# Side-chain swaps in an antibody against a KTSC domain-containing protein

The target was a KTSC domain-containing protein from Pseudomonadota: MMQAEATMWCDLIQTLGKSMDMIRVTSSAISAIGYDPASMRMKIQFVQGHTYDFCGVPSHVFQGLRDAGSQGRYYNDHIRDRYQC

The starting antibody Fv, with heavy (HC) and light (LC) chains each numbered sequentially, was: VH: DVQLQESGPSLVKPSQTLSLTCSVTGDSVASKNWSWIRKFPGNRLEYMGFVAADGSAIYNPSLKSRISITRDTSKNQYYLDLNSVTTEDTATYYCANYNLTYWGQGTLVTVSA VL: DIVLTQSPATLSVTPGNSVSLSCRASQSVEKYLHWYQQKSHESPRLLIKYATESVSGIPSRFSGSGSGTDFTLSINSVETEDFGMYFCQQSYNSIPTFGGGTKLEIK

Predicted starting complex, target first:
Amino acid sequence: MMQAEATMWCDLIQTLGKSMDMIRVTSSAISAIGYDPASMRMKIQFVQGHTYDFCGVPSHVFQGLRDAGSQGRYYNDHIRDRYQC
Amino acid sequence: DVQLQESGPSLVKPSQTLSLTCSVTGDSVASKNWSWIRKFPGNRLEYMGFVAADGSAIYNPSLKSRISITRDTSKNQYYLDLNSVTTEDTATYYCANYNLTYWGQGTLVTVSA
Amino acid sequence: DIVLTQSPATLSVTPGNSVSLSCRASQSVEKYLHWYQQKSHESPRLLIKYATESVSGIPSRFSGSGSGTDFTLSINSVETEDFGMYFCQQSYNSIPTFGGGTKLEIK
């Protein structure tokens, strides 16, 4: 119990240091995505290792990316060249 | 180069709806987020809200759903409607891009009987 | 809401001298703090983004420092064209807020 709580606190500190929680996804183009609803910021980490920031992203746009059958196609259709910080 | 220009009436009577247009050149209203800001007498700036690239809008809670921000992508314009105005809504109104790097010149709207 | 408190409200300076303008946030905004200049009858002009980053076309005498809650805009060797209002603005939240401004005027 104490080890589980300590691990959770370490994860929270590590997450706060990266400014948002990232979710790994199974995609040929995208490795992880993250969203902060309070600031409406989104991060997308591509499989090449680059992470890009997006701003002013409505929550349903992130949910669409998260739930898409193809995250790469959703990105190109709905996010690419949009939501620039 | 992005340019924004506000247009609309300079005088509105209390209880009416204040309606403004922002015309955008050099960028697409359809693909970006676009803001409305106002500056009160006495130099206080207030962010009013934005219309997002998907057409949805996000508003400052202080405006208590009196506000509507919409767009017409075929005209490359977006709009501000502020309902039930009072003299406290007298301000210079600005349109701007999302990250507030490009601003219109501003338009003074006076609310007076 | 995140409140930004600017001080001083008015700053009188002789051209050629250097000044610093303060912006304090009621809670951490990390680096998401920006500085604007507004002269009479003009729209705001972005001077510094993300607390410290220069903006193309802005004279190098403008610089920014700070993070978290305490931020400073510095103007090295003030010129006559620099007189006017200065505002800080946070973009930490989706609804940004502005400071009350500092008026920079000739002494």
């Amino acid at each position: 119990m104490m080890q589980a709580e300590a691990t959770m606190w370490c994860d929270l500190i590590q997450t706060l240091g990266k400014s948002m929680d990232m979710i790994r996804v199974t995609s040929s183009a995208i490795s992880a995505i993250g969203y902060d609803p309070a600031s409406m910021r989104m991060k997308i980490q591509f499989v090449q290792g680059h992470t890009y920031d997006f701003c002013g992203v409505p929550s349903h746009v992130f949910q669409g990316l998260r739930d898409a059958g193809s995250q790469g196609r959703y990105y190109n259709d709905h996010i690419r060249d949009r939501y620039q910080c | 180069d992005v340019q924004l220009q506000e247009s609309g009436p300079s005088l509105v009577k209390p209880s009416q709806t204040l309606s403004l247009t922002c015309s955008v050149t050099g960028d697409s209203v359809a693909s970006k987020n676009w803001s409305w800001i106002r500056k009160f007498p006495g130099n206080r700036l207030e962010y009013m809200g934005f219309v997002a690239a998907d057409g949805s809008a996000i508003y400052n809670p202080s405006l208590k759903s009196r506000i509507s921000i919409t767009r017409d992508t075929s005209k490359n314009q977006y709009y501000l409607d502020l309902n039930s105005v009072t003299t406290e809504d007298t301000a210079t109104y600005y349109c701007a891009n999302y990250n507030l790097t490009y601003w219109g010149q501003g338009t003074l709207v006076t609310v007076s009987a | 809401d995140i409140v930004l408190t600017q001080s001083p409200a008015t700053l009188s300076v002789t051209p050629g001298n250097s000044v610093s303008l303060s912006c304090r946030a009621s809670q951490s905004v990390e680096k998401y703090l920006h500085w604007y200049q507004q002269k009479s009858h003009e729209s705001p002009r972005l001077l510094i983004k993300y607390a410290t980053e220069s903006v193309s076309g802005i004279p190098s005498r403008f610089s920014g420092s700070g993070s978290g809650t305490d931020f400073t805009l510095s103007i090295n060797s003030v010129e006559t064209e620099d007189f006017g209002m200065y505002f800080c603005q946070q973009s930490y939240n989706s609804i940004p807020t502005f400071g009350g401004g500092t008026k920079l005027e000739i002494k």

Every structure and outcome here was computed, and none was measured by experiment.

## Trial 1: HC Ala53→Ile

We began with HC Ala53→Ile, which was predicted to bind far more loosely than the starting design. The alanine, in CDR-H2, had rested against the target's Arg82 and Tyr83. With isoleucine, the model could not settle on a credible complex. Perhaps a branched side chain was too much for a spot suited to one methyl group.

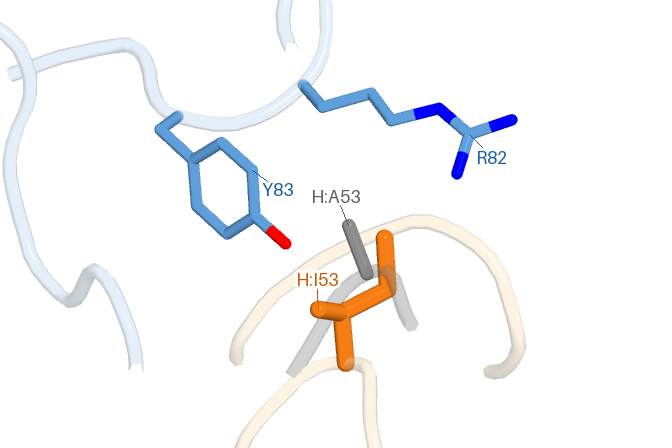
HC Ala53→Ile beside target Arg82 and Tyr83, with the old side chain gray, the new one orange and the target's residues blue. In every panel, a dashed line is a polar contact in that particular model; the text counts only contacts that most of the models share.

## Trial 2: LC Asn93→Thr and LC Ser94→Pro

The variant with LC Asn93→Thr and LC Ser94→Pro was expected to bind much less tightly than the best design so far. In CDR-L3, Asn93 had grazed target Ala38 and Ser39, while Ser94 had leaned on target Met40. No reliable pose remained. Proline restricts the backbone and removes its amide hydrogen, which may have disturbed the loop, but the two swaps could not be separated.

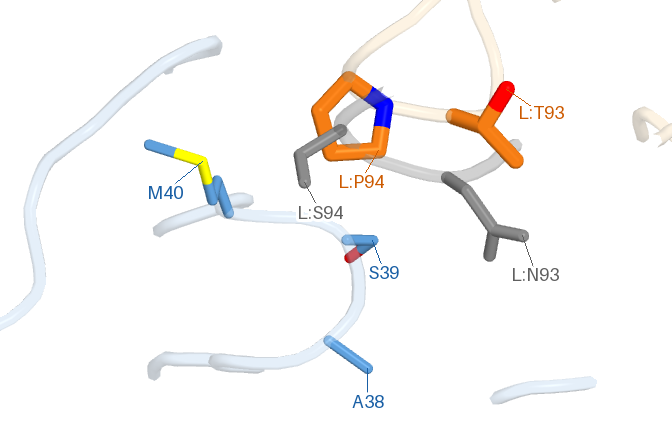
LC Asn93→Thr and LC Ser94→Pro near target Ala38, Ser39 and Met40.

## Trial 3: HC Asp54→Leu

HC Asp54→Leu seemed inconsequential for predicted binding, so we kept the best design so far. The CDR-H2 aspartate had hydrogen-bonded to target His60 and touched Val61. Leucine gave up both contacts and lay against target Arg82 instead. The new packing plausibly made up for what was lost.

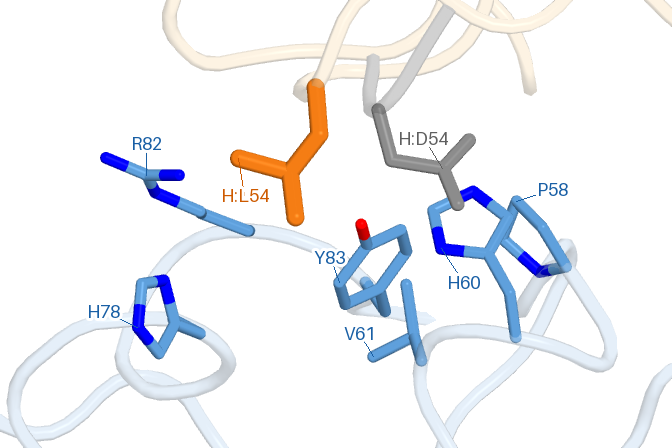
HC Asp54→Leu among target residues including His60, Val61 and Arg82.

## Trial 4: HC Lys32→Arg

The computed outcome of HC Lys32→Arg was an improvement, and this became the best design so far. The lysine, in CDR-H1, had only brushed target Asp81 and Gln84. Arginine formed a hydrogen bond to the backbone of Asp81. Since both side chains are positive, the gain probably came from the longer reach and hydrogen-bonding geometry of the guanidinium group.

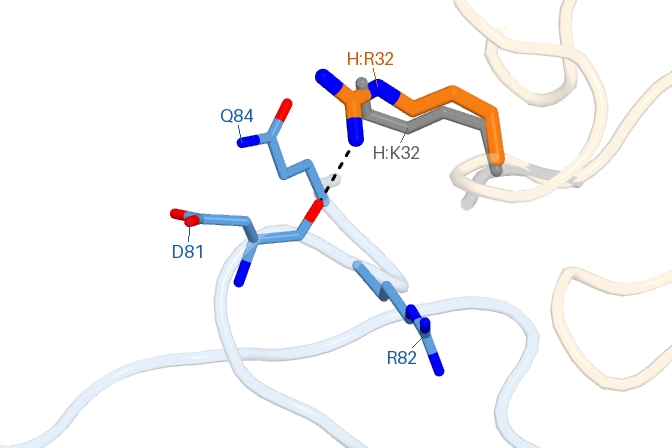
HC Lys32→Arg near target Asp81, Arg82 and Gln84, with the old binder laid onto the new pose.

## Trial 5: HC Tyr98→Phe and LC Ser91→Gly

Next came HC Tyr98→Phe with LC Ser91→Gly, predicted to be looser than the best design so far. In CDR-H3, phenylalanine covered target Cys55 and Gly56 just as tyrosine had. In CDR-L3, glycine retained the serine's backbone hydrogen bond to target Arg41. So the contacts did not explain the loss. Each swap removed a hydroxyl, and glycine added flexibility, but neither could be singled out.

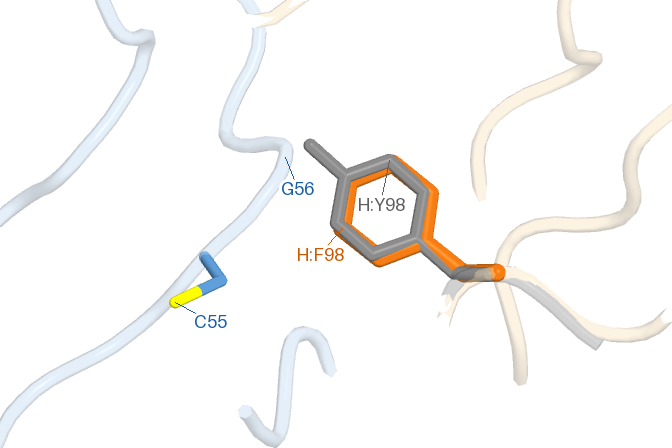
HC Tyr98→Phe beside target Cys55 and Gly56.

## Trial 6: HC Ala53→Glu and LC Asn93→Gln

With HC Ala53→Glu and LC Asn93→Gln, the antibody was modelled as binding less tightly than the best design so far. Where alanine had simply packed, glutamate made a salt bridge with target Arg82, hydrogen-bonded to Tyr83, and touched both Tyr83 and Pro58. LC Gln93 grazed target Arg41 instead of Ala38 and Ser39.

But the pose had shifted. HC Ser31 gained a backbone hydrogen bond to target Arg82, and HC Ala52 moved from target Pro58 to Met40. HC Asp54 lost its bond to target His60, while HC Arg32 lost its bond to target Asp81 and approached the like charge of Arg82. The rearrangement apparently cost more than the new bonds returned.

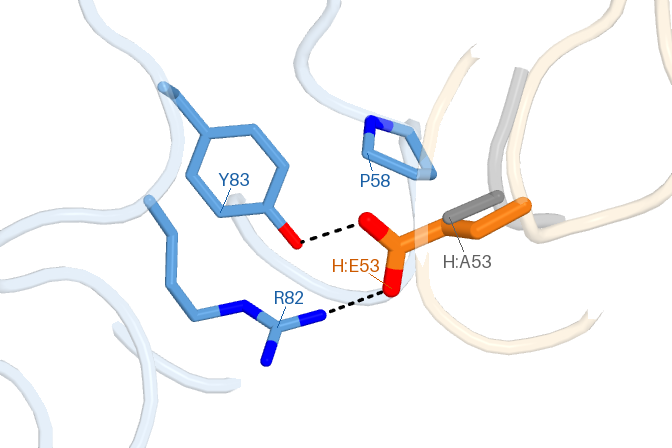
HC Ala53→Glu near target Pro58, Arg82 and Tyr83, with the old binder laid onto the new pose.

## Trial 7: HC Tyr98→Lys

HC Tyr98→Lys appeared highly unfavorable to predicted binding, compared with the best design so far. The tyrosine had lain over target Cys55 and Gly56, and with lysine there was no trustworthy pose. Glycine leaves the backbone exposed, offering a surface that suits a flat ring. A flexible, charged chain was presumably a poor substitute.

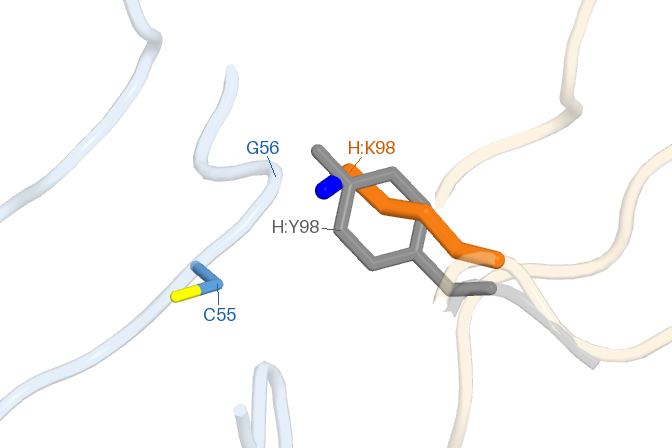
HC Tyr98→Lys beside target Cys55 and Gly56, with the variant laid onto the earlier design's pose.

## Trial 8: HC Ile58→Trp

The predicted outcome of HC Ile58→Trp was a large loss against the best design so far. This CDR-H2 isoleucine had made a hydrophobic contact with target Met40. Tryptophan is hydrophobic too, yet the model found no convincing way to dock the variant. Its broad, rigid rings may not have fitted.

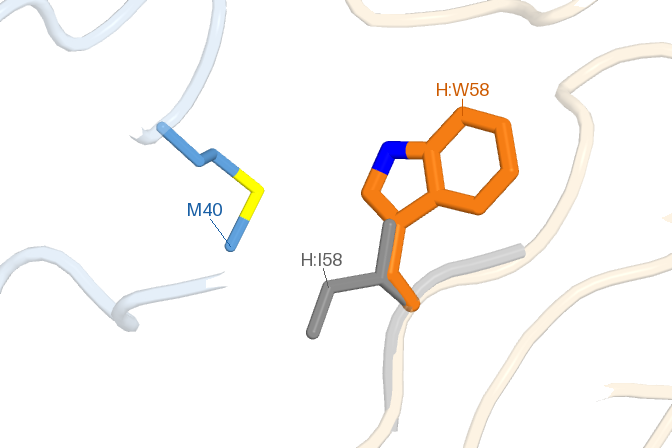
HC Ile58→Trp beside target Met40, with the variant laid onto the earlier design's pose.

## Trial 9: HC Asn99→Arg

HC Asn99→Arg was predicted to bind more tightly than the best design so far, and we carried it forward. The CDR-H3 asparagine had hydrogen-bonded to the backbone of target Cys85. Arginine kept that bond and also packed against the residue. Cys85 ended the modelled chain, so a positive charge may have suited its terminal carboxylate as well.

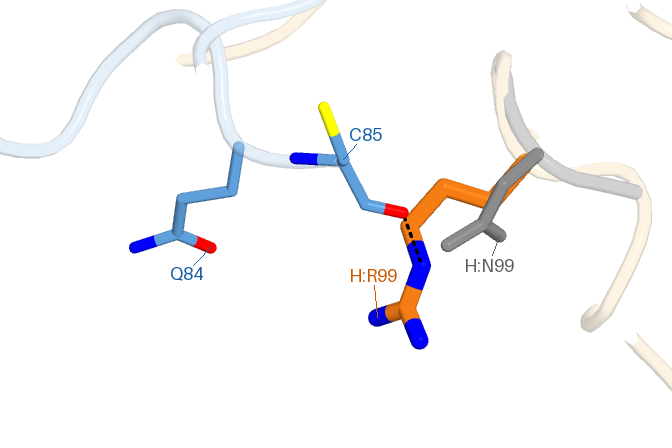
HC Asn99→Arg near target Gln84 and Cys85.

## Trial 10: HC Ile58→Ala

The HC Ile58→Ala variant was expected to hold the target less tightly than the best design so far. Isoleucine had packed against target Met40, whereas alanine hardly reached it. Taken with the tryptophan result, this suggested that the position needed enough hydrophobic bulk to meet the methionine without crowding it.

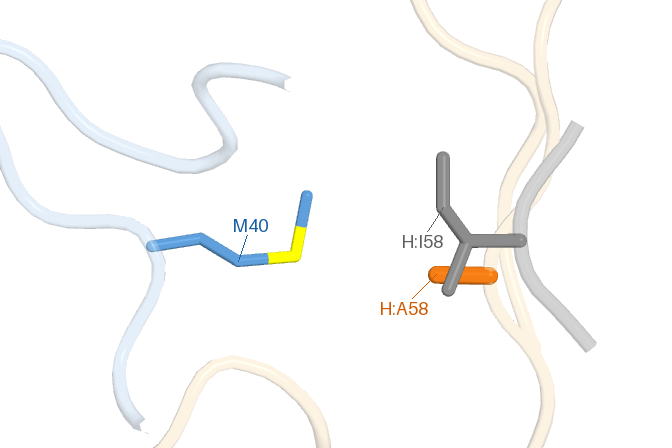
HC Ile58→Ala beside target Met40.

## Trial 11: HC Ala53→Glu

On its own, HC Ala53→Glu looked strongly unfavorable to computed binding, relative to the best design so far. Glutamate again formed the salt bridge with target Arg82 and the hydrogen bond to Tyr83, and again the pose moved. HC Arg32 lost target Asp81 and neared Arg82, HC Asn33 came off target Tyr83, and HC Ala52 traded target Pro58 for Met40.

Here, then, glutamate alone was enough to displace the antibody. An attractive charge pair was apparently worth little when its neighbors had to move to accommodate it.

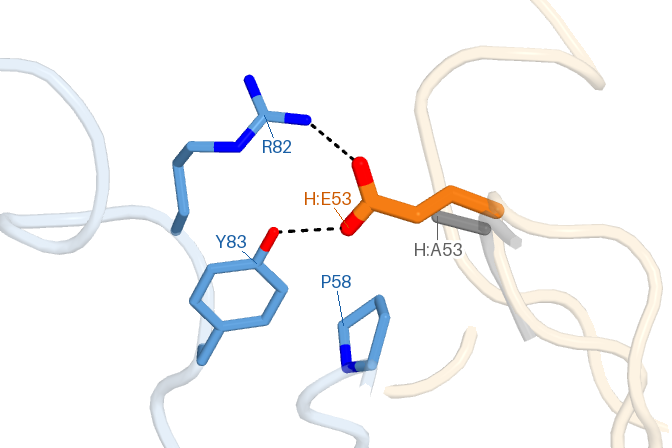
HC Ala53→Glu near target Pro58, Arg82 and Tyr83, with the old binder laid onto the new pose.

## Trial 12: HC Ile58→Gly

For HC Ile58→Gly, the modelled outcome was a steep loss against the best design so far. Glycine left no side chain to meet target Met40, and no dependable pose emerged. It probably also made the backbone more flexible. Isoleucine had now outperformed one larger residue and two smaller ones.

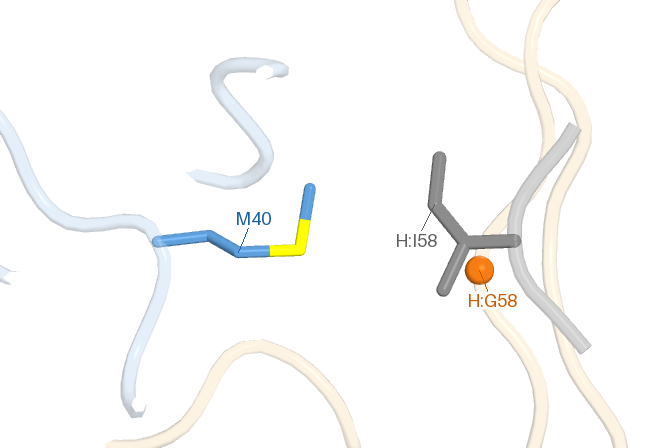
HC Ile58→Gly beside target Met40.

## Trial 13: LC Asn93→His and LC Pro96→Lys

Together, LC Asn93→His and LC Pro96→Lys were predicted to bind more tightly, and both entered the best design so far. Histidine packed against target Ser39, which asparagine had only skimmed. LC position 96 made no consistent target contact before or after.

Nearby, LC Ser94 gained a backbone-to-backbone hydrogen bond with target Ser39. LC Tyr32, in CDR-L1, gained a hydrogen bond to target Arg41, while LC Tyr92 lost its backbone bond to that arginine. CDR-L3 seemed to have settled differently, and either swap could have been responsible.

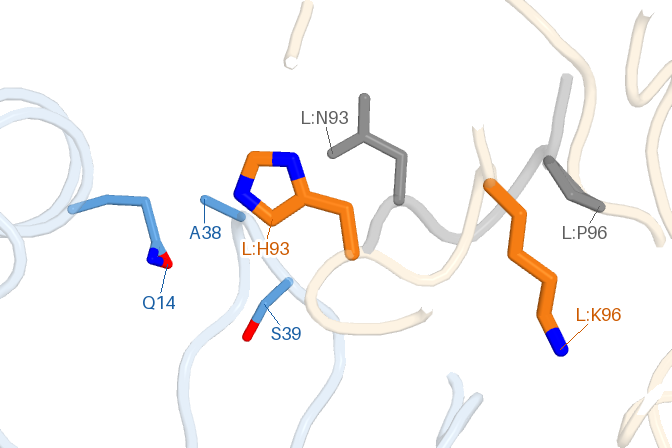
LC Asn93→His and LC Pro96→Lys, with target Gln14, Ala38 and Ser39.

## Trial 14: HC Arg32→Ile and LC Tyr32→Pro

The variant carrying HC Arg32→Ile and LC Tyr32→Pro had weaker predicted binding than the best design so far. Isoleucine packed on target Arg82 but could not replace the arginine's hydrogen bond to the Asp81 backbone. Proline scarcely touched target Arg41, where tyrosine had supplied both packing and a hydrogen bond. Each chain lost a polar anchor, so we could not apportion the cost.

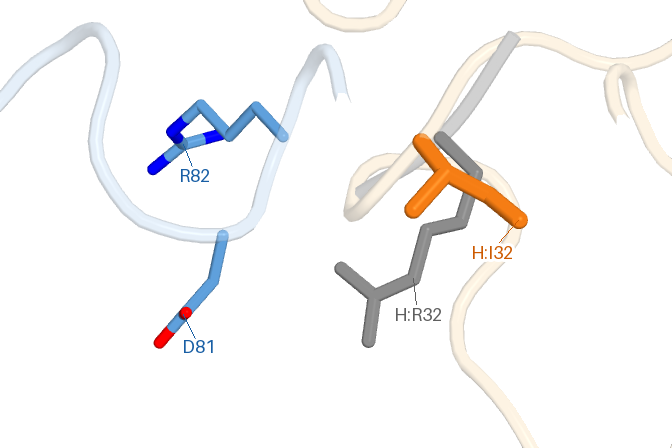
HC Arg32→Ile beside target Asp81 and Arg82.

## Trial 15: HC Ala53→Leu

HC Ala53→Leu seemed very unfavorable to modelled binding, compared with the best design so far. Leucine still touched target Arg82 and Tyr83, but HC Ala52 lost target Pro58, and HC Asp54 lost both its contact with target Val61 and its backbone bond to Tyr83.

Elsewhere, HC Arg99 gained a hydrogen bond to target Gln84, and LC Glu30 formed a salt bridge with target Arg41 while nearing the like charge of target Asp53. Isoleucine, glutamate and leucine had all fared poorly in place of this alanine, which pointed to size as the likely problem.

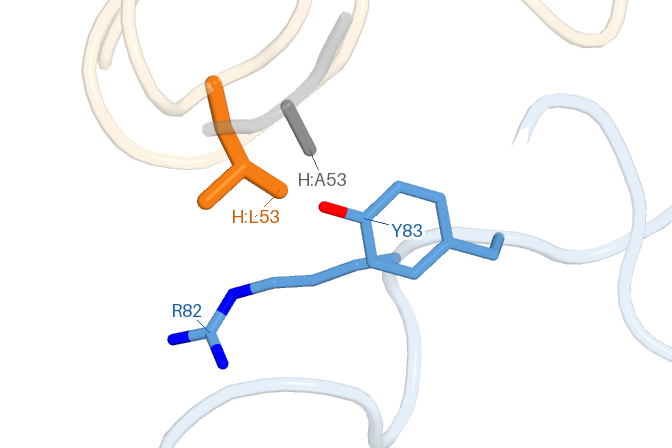
HC Ala53→Leu beside target Arg82 and Tyr83.

## Trial 16: LC Ser94→Ala

The predicted outcome of LC Ser94→Ala was an improvement, making this the best design so far. Alanine kept both the backbone hydrogen bond with target Ser39 and the packing on Met40, so the contacts alone did not account for the gain. A methyl group may simply have suited the hydrophobic methionine better than a hydroxyl did.

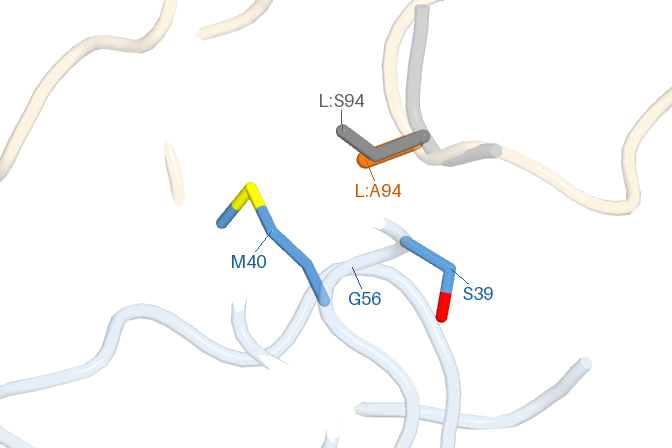
LC Ser94→Ala near target Ser39, Met40 and Gly56.

## Trial 17: LC His93→Met

LC His93→Met was predicted to be about indistinguishable from the best design so far, and histidine stayed. Both side chains packed against target Ser39. That contact apparently did not depend on histidine's ring or its polar nitrogens.

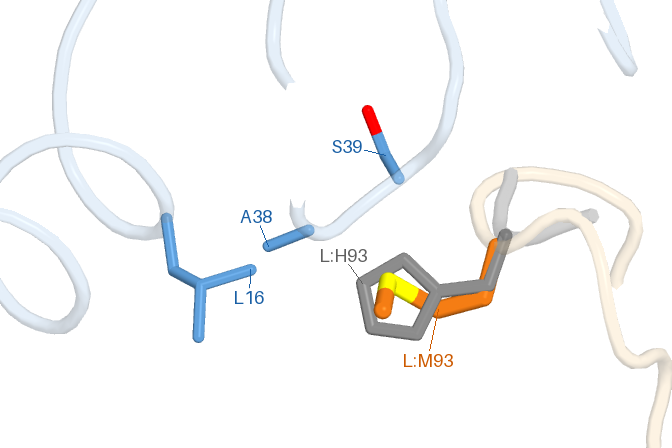
LC His93→Met near target Leu16, Ala38 and Ser39.

## What this target wanted from a binder

The best design overall came from trial 16 and carried HC Lys32→Arg, HC Asn99→Arg, LC Asn93→His, LC Ser94→Ala and LC Pro96→Lys. It had a confidently modelled interface and was predicted to bind far better than the start.

Its sequence was: VH: DVQLQESGPSLVKPSQTLSLTCSVTGDSVASRNWSWIRKFPGNRLEYMGFVAADGSAIYNPSLKSRISITRDTSKNQYYLDLNSVTTEDTATYYCANYRLTYWGQGTLVTVSA VL: DIVLTQSPATLSVTPGNSVSLSCRASQSVEKYLHWYQQKSHESPRLLIKYATESVSGIPSRFSGSGSGTDFTLSINSVETEDFGMYFCQQSYHAIKTFGGGTKLEIK

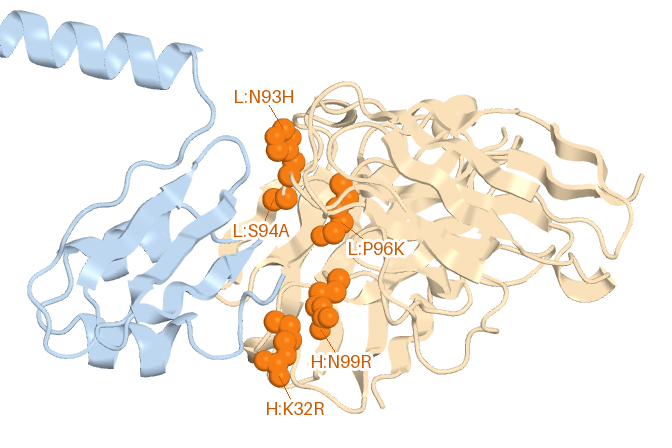
The whole final complex, with the target pale blue, the binder pale orange and the side chains that differ from the start as orange spheres.

Around target Met40, Cys55 and Gly56, the predictions favored well-fitted hydrophobic surfaces: isoleucine at HC 58, alanine at LC 94 and the tyrosine ring at HC 98. HC Phe50 and HC Asn33 also contacted this patch, though neither was varied.

Along the target's end, from Asp81 to Cys85, they favored arginines at HC 32 and HC 99, the first bonding to the Asp81 backbone and the second finally packing on Gln84 and Cys85. Against target Arg82 and Tyr83, HC 53 did best as a small alanine, while HC 54 accepted aspartate or leucine.

At target Ser39 and Arg41, the favored arrangement had a backbone bond from LC 94, histidine or methionine at LC 93, and tyrosine at LC 32, although that tyrosine, like LC Lys96, was never tested alone.

The predictions argued against enlarging HC 53, even for a salt bridge, against much larger or smaller residues at HC 58, and against lysine at HC 98. More tentatively, since those swaps came in pairs, they discouraged proline at LC 32 or LC 94.